Binding the YajD nuclease with a helical minibinder

The site on the putative HNH nuclease YajD from Weissella poses a problem of mixed chemistry. It consists mostly of loops, where methionine, leucine and valine side chains lie among asparagines and charged residues. A binder has to cover the nonpolar surface while leaving the polar groups with partners or access to water.

Target sequence: MPRVHRCYYHDCRKTVSLGERYCDEHAGLIQRNTQSDKDYDNRRHRDVERDNRHRFYKSKPWRKLRLIILDRDMNLCQYCALNNRVTVADMVDHIVPREVDESMELEADNLVASCNSCHRLKQDWEQRHYGTGQRNKLDSNAILIKDIHFIKEVFKDAKN

Starting binder, 64 residues: MPKKEFVEFVLREAKKLGLEVTVADFPEVARVYERVAGEIDGEYDPRAAEAVKAVLRRLAEERR

The predicted pose of the binder on its target:
Amino acid sequence: MPRVHRCYYHDCRKTVSLGERYCDEHAGLIQRNTQSDKDYDNRRHRDVERDNRHRFYKSKPWRKLRLIILDRDMNLCQYCALNNRVTVADMVDHIVPREVDESMELEADNLVASCNSCHRLKQDWEQRHYGTGQRNKLDSNAILIKDIHFIKEVFKDAKN
Amino acid sequence: MPKKEFVEFVLREAKKLGLEVTVADFPEVARVYERVAGEIDGEYDPRAAEAVKAVLRRLAEERR
Repeated sequence: MPRVHRCYYHDCRKTVSLGERYCDEHAGLIQRNTQSDKDYDNRRHRDVERDNRHRFYKSKPWRKLRLIILDRDMNLCQYCALNNRVTVADMVDHIVPREVDESMELEADNLVASCNSCHRLKQDWEQRHYGTGQRNKLDSNAILIKDIHFIKEVFKDAKN
Repeated sequence: MPKKEFVEFVLREAKKLGLEVTVADFPEVARVYERVAGEIDGEYDPRAAEAVKAVLRRLAEERR
């Protein structure tokens, strides 16, 4: 009689060997939380990733470039401008997200001033197009969108 | 004034006039303020602010 138990993922009905917590489908999504010892290591990994993002945005090269981009864009949201709306920018956004391609993280042509509303819409679109986001898997086949005119429709319903 | 506050000022004054400012308007409006004040990022210049308001009023009249 094979020794098995159910996958520990909520509502999953697949069976797995007694040495495993998750089926193949769910192991990739919550690998950080699959075992008690691995849960501890996974929390430390998430802390490192969060700290790395924090260090980038506090870095002098970023802070200087952010001011240059805000000045270049006249403190106007460039995503709103695609739809002829004039909106004060709140932040500087990476057109291709750092999560997708870090080599462009300090390239001025990959940066635009954005309002918070457009930034949130952009993040939602990025999750669908690239697979970005904490619980998602990156799609290595996704075409990099480097020209914001191709995604003008993403920003039509931004609220200012 | 900080450039962000300048943009907010322009939008606030345009709203009073019922004017919908376009992206193309901002370089010209910014140049008007800079011509009088010397720079936007400096101390607030009331004469430059009045010059900007005058330009916005002209635009509002033209676009009625």

All structures here are predicted, and every effect described comes from a model's rating of the interface, with nothing measured. Each mutant is built on and compared with the reference, the best design up to that point.

V7F with F26Q makes computed binding go down. In the starting binder, Val7 on helix 1 rests against target Leu76 and Val88, while Phe26 on helix 2 covers target Leu76 and Val86. The mutant cannot be placed reliably on the target. Crowding at position 7 and the loss of a nonpolar ring at position 26 are both plausible causes.

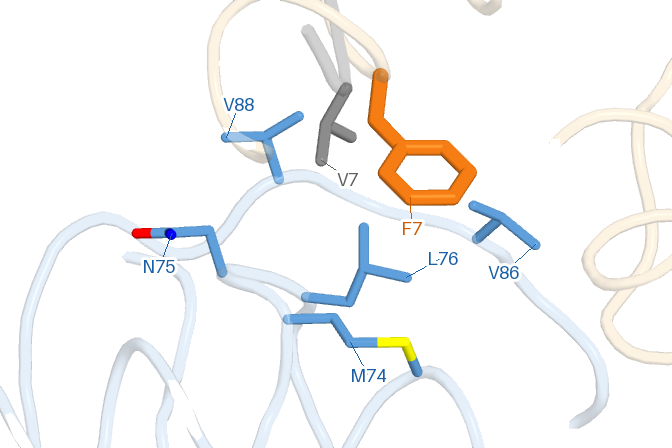
V7F near target Met74, Leu76, Val86 and Val88, with the old side chain in gray, the new one in orange and target residues in blue. Dashes in these pictures mark polar contacts in a single prediction; a bond that most other predictions lack is treated as absent in the text.

With E8A and L11Y, computed binding falls steeply. Both lie on binder helix 1, where Glu8 grazes target Val88 and Leu11 sits against target Val86. No dependable bound arrangement emerges for the mutant. Tyrosine may be too large for the leucine's place, though its effect cannot be separated from that of E8A.

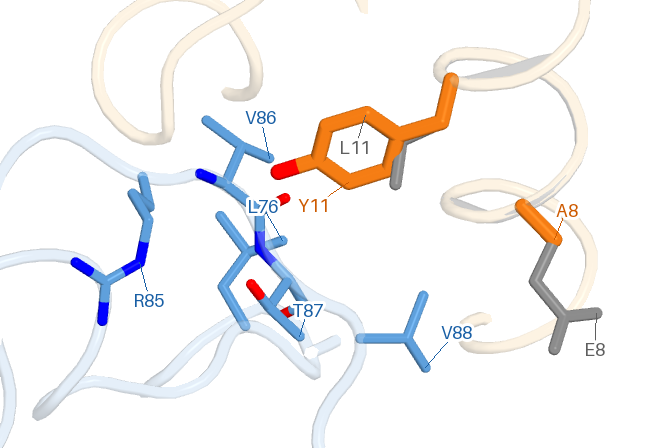
L11Y and E8A, overlaid on the earlier design's pose, near target Leu76, Val86 and Val88.

E39S sends computed binding up, and this mutant becomes the reference. Position 39 is in a binder loop, and neither glutamate nor serine keeps a lasting contact with the target. Elsewhere, binder Lys3, Lys4 and Val23 gain contact with target Met74, Asn75 and Asn84, respectively. Binder Lys4 loses its salt bridge to target Asp90, and binder Pro27 leaves Met74. The benefit appears indirect, and the contacts do not show how it arises.

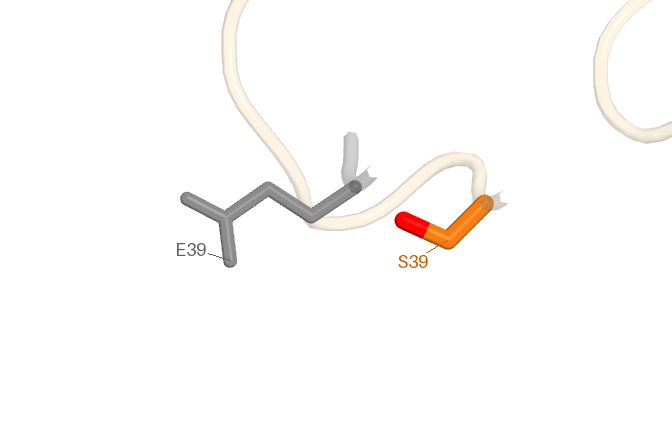
E39S, with no target residue near enough to be drawn.

K3N brings a large drop in computed binding. Lys3, on binder helix 1, forms a salt bridge with target Asp71, donates a hydrogen bond to its backbone, and lies against both it and target Met74. Asparagine hydrogen-bonds to Asp71 and touches target Asn75, but it is short and neutral, which probably makes it a poor substitute. Binder Val23 also loses its packing against target Asn84.

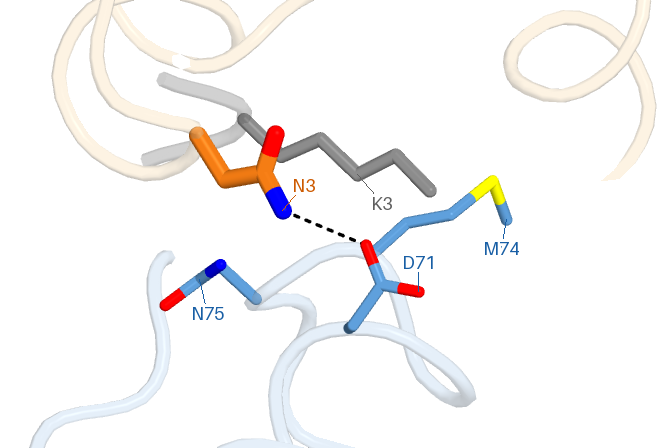
K3N beside target Asp71, Met74 and Asn75.

Under K3R, computed binding also goes far down. Arginine keeps the salt bridge to target Asp71 but, like asparagine, lies against target Asn75 and lacks the lysine's backbone hydrogen bond and its packing on Asp71 and Met74. Binder Val23 again slips from target Asn84. Positive charge alone seems insufficient, and the fit of lysine's slender chain and compact tip may matter as well.

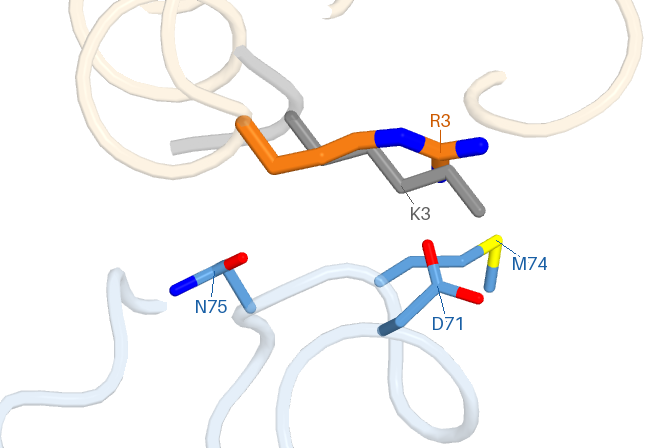
K3R beside target Asp71, Met74 and Asn75.

E8H lowers computed binding. The histidine sits more fully against target Val88 than the glutamate does, but the packing that binder Lys3, Lys4 and Val23 gained with E39S disappears. The rigid ring may shift the binder enough to trade these contacts for a local one.

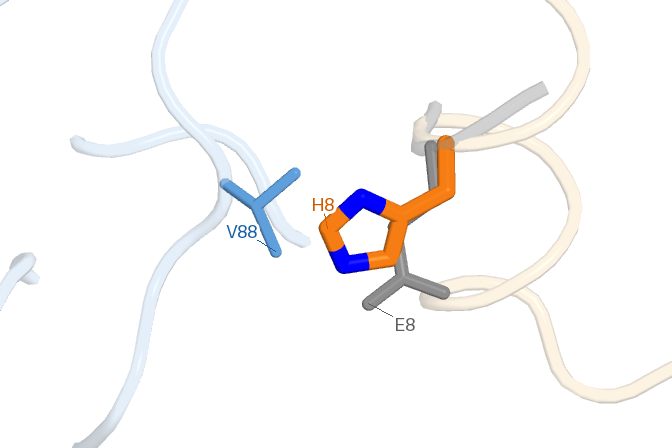
E8H next to target Val88.

Pairing E8P with L11F takes computed binding down sharply. The model finds no convincing placement, so the fate of the contacts with target Val88 and Val86 is unknown. Proline lacks a backbone NH and may disturb binder helix 1. An aromatic ring also replaces binder Leu11 again, and either mutation could be responsible.

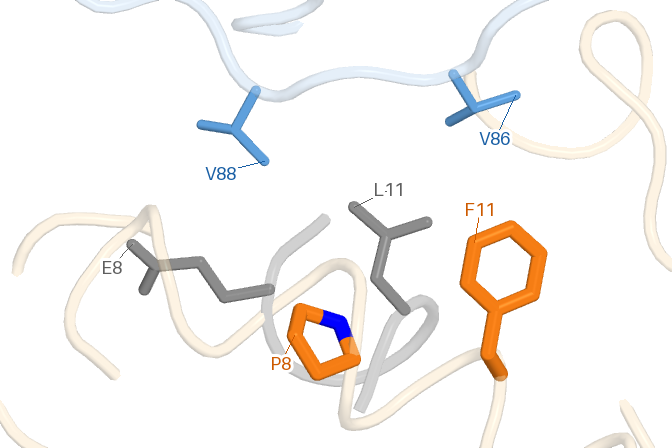
L11F and E8P with target Val86 and Val88.

F26Y raises computed binding by a wide margin and joins E39S in the reference. Just before this mutation, binder Phe26 touches target Met74 and Leu76. Tyrosine keeps both and also reaches target Val86, spanning more of the nonpolar patch. Elsewhere, binder Asp41 moves away from the like charge of target Asp71, the salt bridge from binder Lys4 to target Asp90 returns, and binder Pro27 replaces Lys3 against Met74. Broader coverage and reduced repulsion may both contribute.

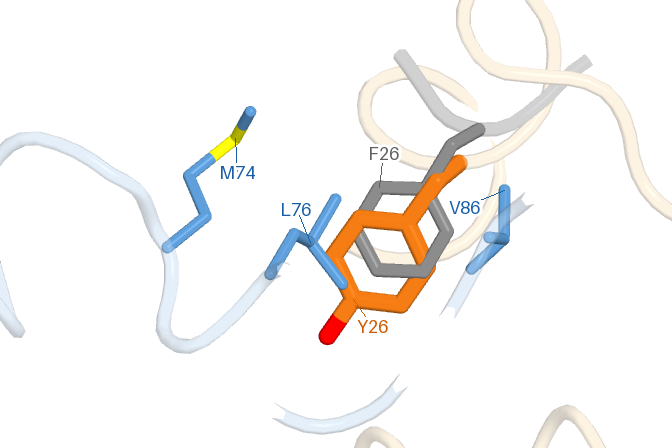
F26Y with target Met74, Leu76 and Val86.

With Y26L, computed binding goes down heavily, and the mutant has no well-defined position on the target. Leucine is nonpolar but shorter than tyrosine and without its flat face. This suggests that covering target Met74, Leu76 and Val86 takes an aromatic ring's size and shape.

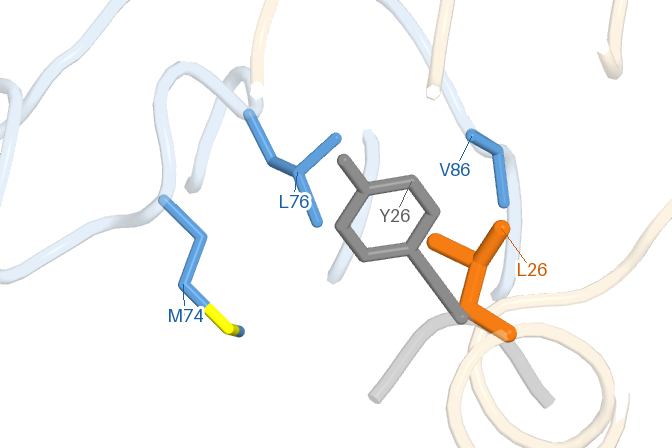
Y26L with target Met74, Leu76 and Val86.

K4R together with V23S moves computed binding down. Binder Arg4 keeps the lysine's contact with target Val88 and its salt bridge to Asp90, and adds a hydrogen bond to the backbone of target Ala89. On binder helix 2, Ser23 still touches target Ala81 and Asn84 and still hydrogen-bonds to Asn84 through its backbone. These contacts do not explain the decline, although serine offers less nonpolar surface than valine.

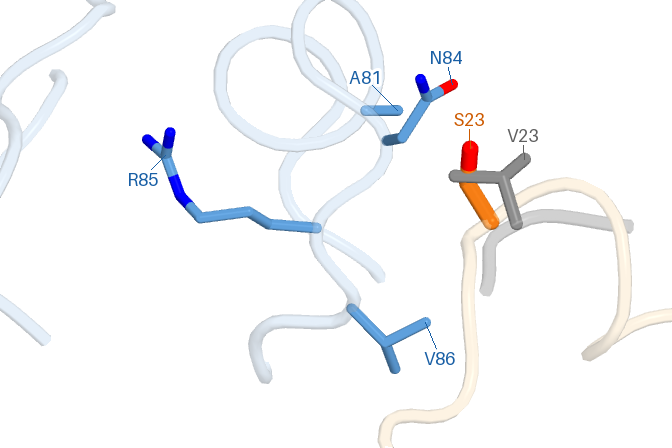
V23S among target Ala81, Asn84, Arg85 and Val86.

E8M leaves computed binding about where it is and is not kept. In this reference binder Glu8 already leans on target Val88, and methionine does the same. A flexible, unbranched side chain seems to serve here whether or not it is charged.

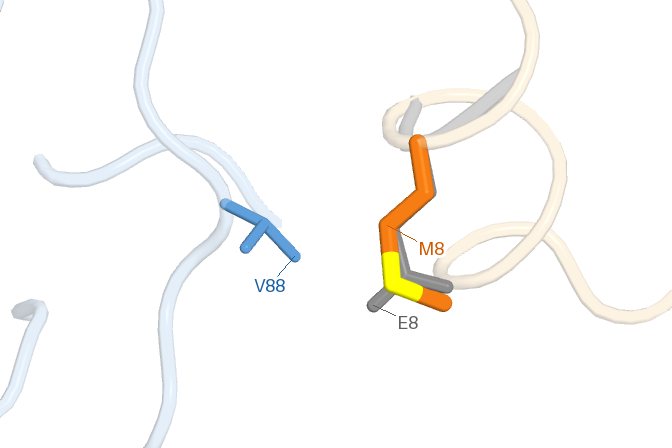
E8M next to target Val88.

With V7A and P27F, computed binding goes up, and both mutations pass into the reference. Binder Ala7 only brushes target Leu76 and Val88, which the valine met more fully, while Phe27 on helix 2 takes over the proline's contact with target Met74. Binder Lys3 recovers its hydrogen bond to the backbone of target Asp71 and its packing against Asp71 and Met74. The salt bridge to target Asp90 is lost, and binder Tyr26 leaves Met74. Aromatic rings pair well with methionine, and a smaller residue 7 may let helix 1 settle differently, but neither mutation can be credited alone.

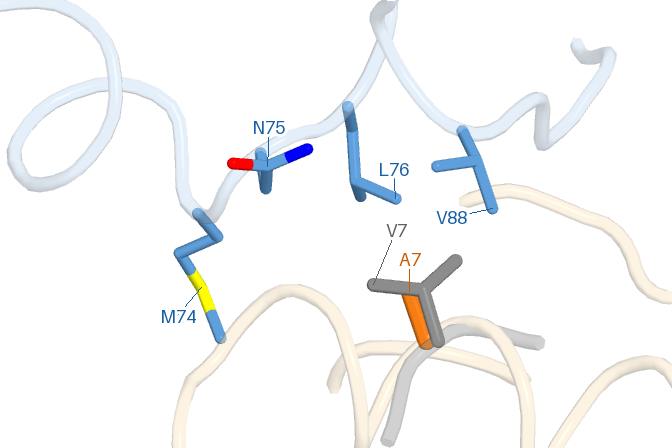
V7A near target Met74, Asn75, Leu76 and Val88.

A30I makes no appreciable difference to computed binding, so the reference stands. Ala30 on binder helix 2 only just reaches target Met74, and isoleucine makes fuller contact. Binder Lys3, however, loses its hydrogen bond to the backbone of target Asp71, and the two effects may cancel.

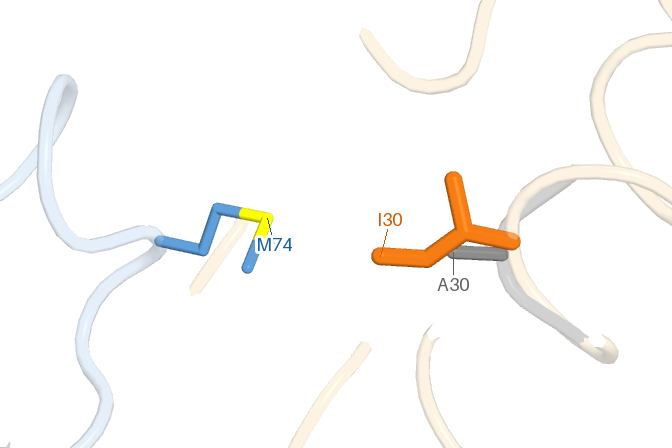
A30I next to target Met74.

Combining K4H and V23K drives computed binding far down. In the reference, binder Lys4 lies along target Asn75 and Val88, and binder Val23 fits against target Ala81 and Asn84. The mutant's bound structure is too uncertain to read. A long, charged side chain may suit the valine's spot poorly, or histidine may fail to replace the lysine.

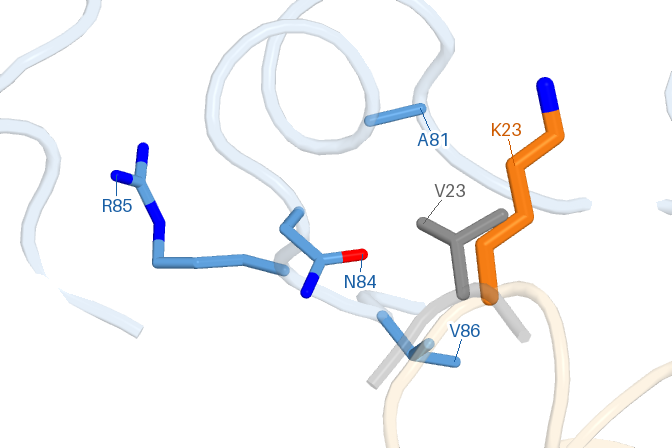
V23K among target Ala81, Asn84, Arg85 and Val86.

After E50R, computed binding holds roughly steady, and the mutation is not carried forward. Position 50 is on binder helix 3, where neither side chain engages the target consistently, which probably explains why a charge reversal matters so little.

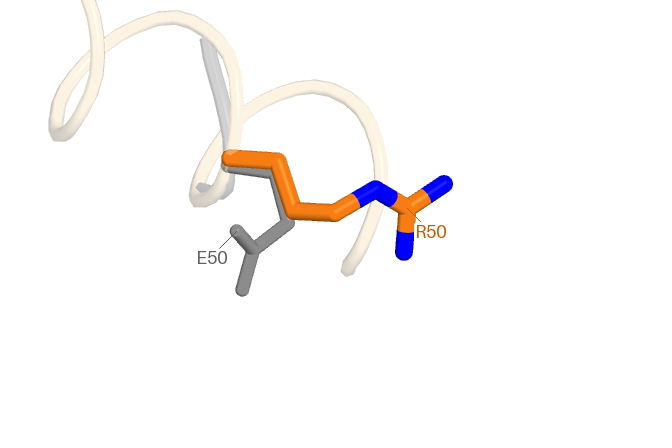
E50R, with no target residue near enough to be drawn.

Y26F leaves computed binding essentially level, and the reference keeps its tyrosine. Phenylalanine retains the contacts with target Leu76 and Val86 and adds one with Met74. The hydroxyl thus appears dispensable in this background. The earlier gain from F26Y may have reflected how the ring was seated, including its reach to Val86, which phenylalanine now manages too.

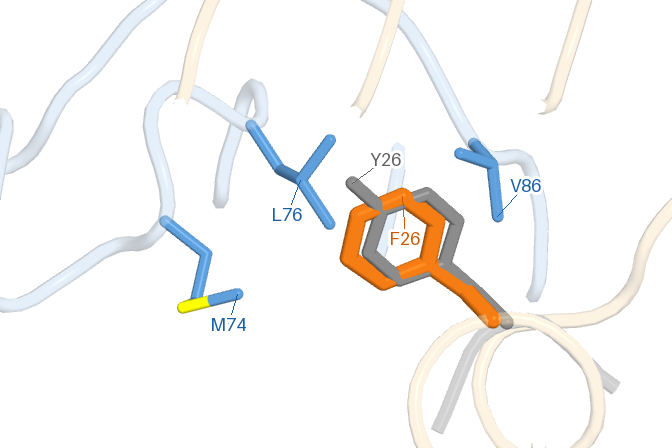
Y26F with target Met74, Leu76 and Val86.

With A30L, computed binding is about unchanged, and the alanine stays. Like isoleucine, leucine presses against target Met74 while binder Lys3 loses its hydrogen bond to the backbone of target Asp71, suggesting the same even trade.

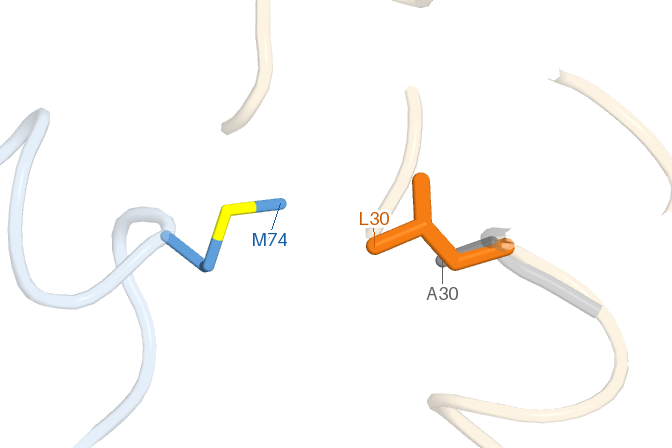
A30L next to target Met74.

The best design overall carries V7A, F26Y, P27F and E39S. Its computed binding is far above that of the starting binder, and its interface is predicted with confidence.

Final sequence: MPKKEFAEFVLREAKKLGLEVTVADYFEVARVYERVAGSIDGEYDPRAAEAVKAVLRRLAEERR

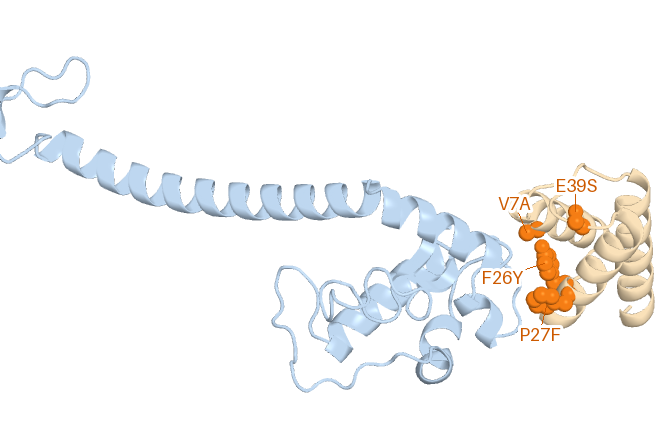
The whole final complex, with the target in pale blue, the binder in pale orange and the side chains changed by V7A, F26Y, P27F and E39S as orange spheres.

The predictions favor a binder that covers the target's nonpolar patch with an aromatic ring at position 26, against target Leu76 and Val86. In the final background, tyrosine and phenylalanine serve about equally. Binder Phe27 against target Met74 is favored in combination with a small Ala7. At the polar edge, position 3 does best as lysine, which engages both the charge and the backbone of target Asp71. Binder Leu11 and Val21 on target Val86, Thr22 and Val23 on target Asn84, and Lys4 along target Asn75 and Val88 complete the modelled interface. Away from it, serine is preferred to glutamate at binder position 39.

The predictions argue against asparagine or arginine at binder position 3, histidine at 8 and leucine at 26. Aromatics at 7 or 11, proline at 8, replacements for Lys4 and polar residues at 23 are also suspect, although each appears only alongside another mutation. Extra bulk at position 30 brings no net computed gain, and a salt bridge to target Asp90 appears optional.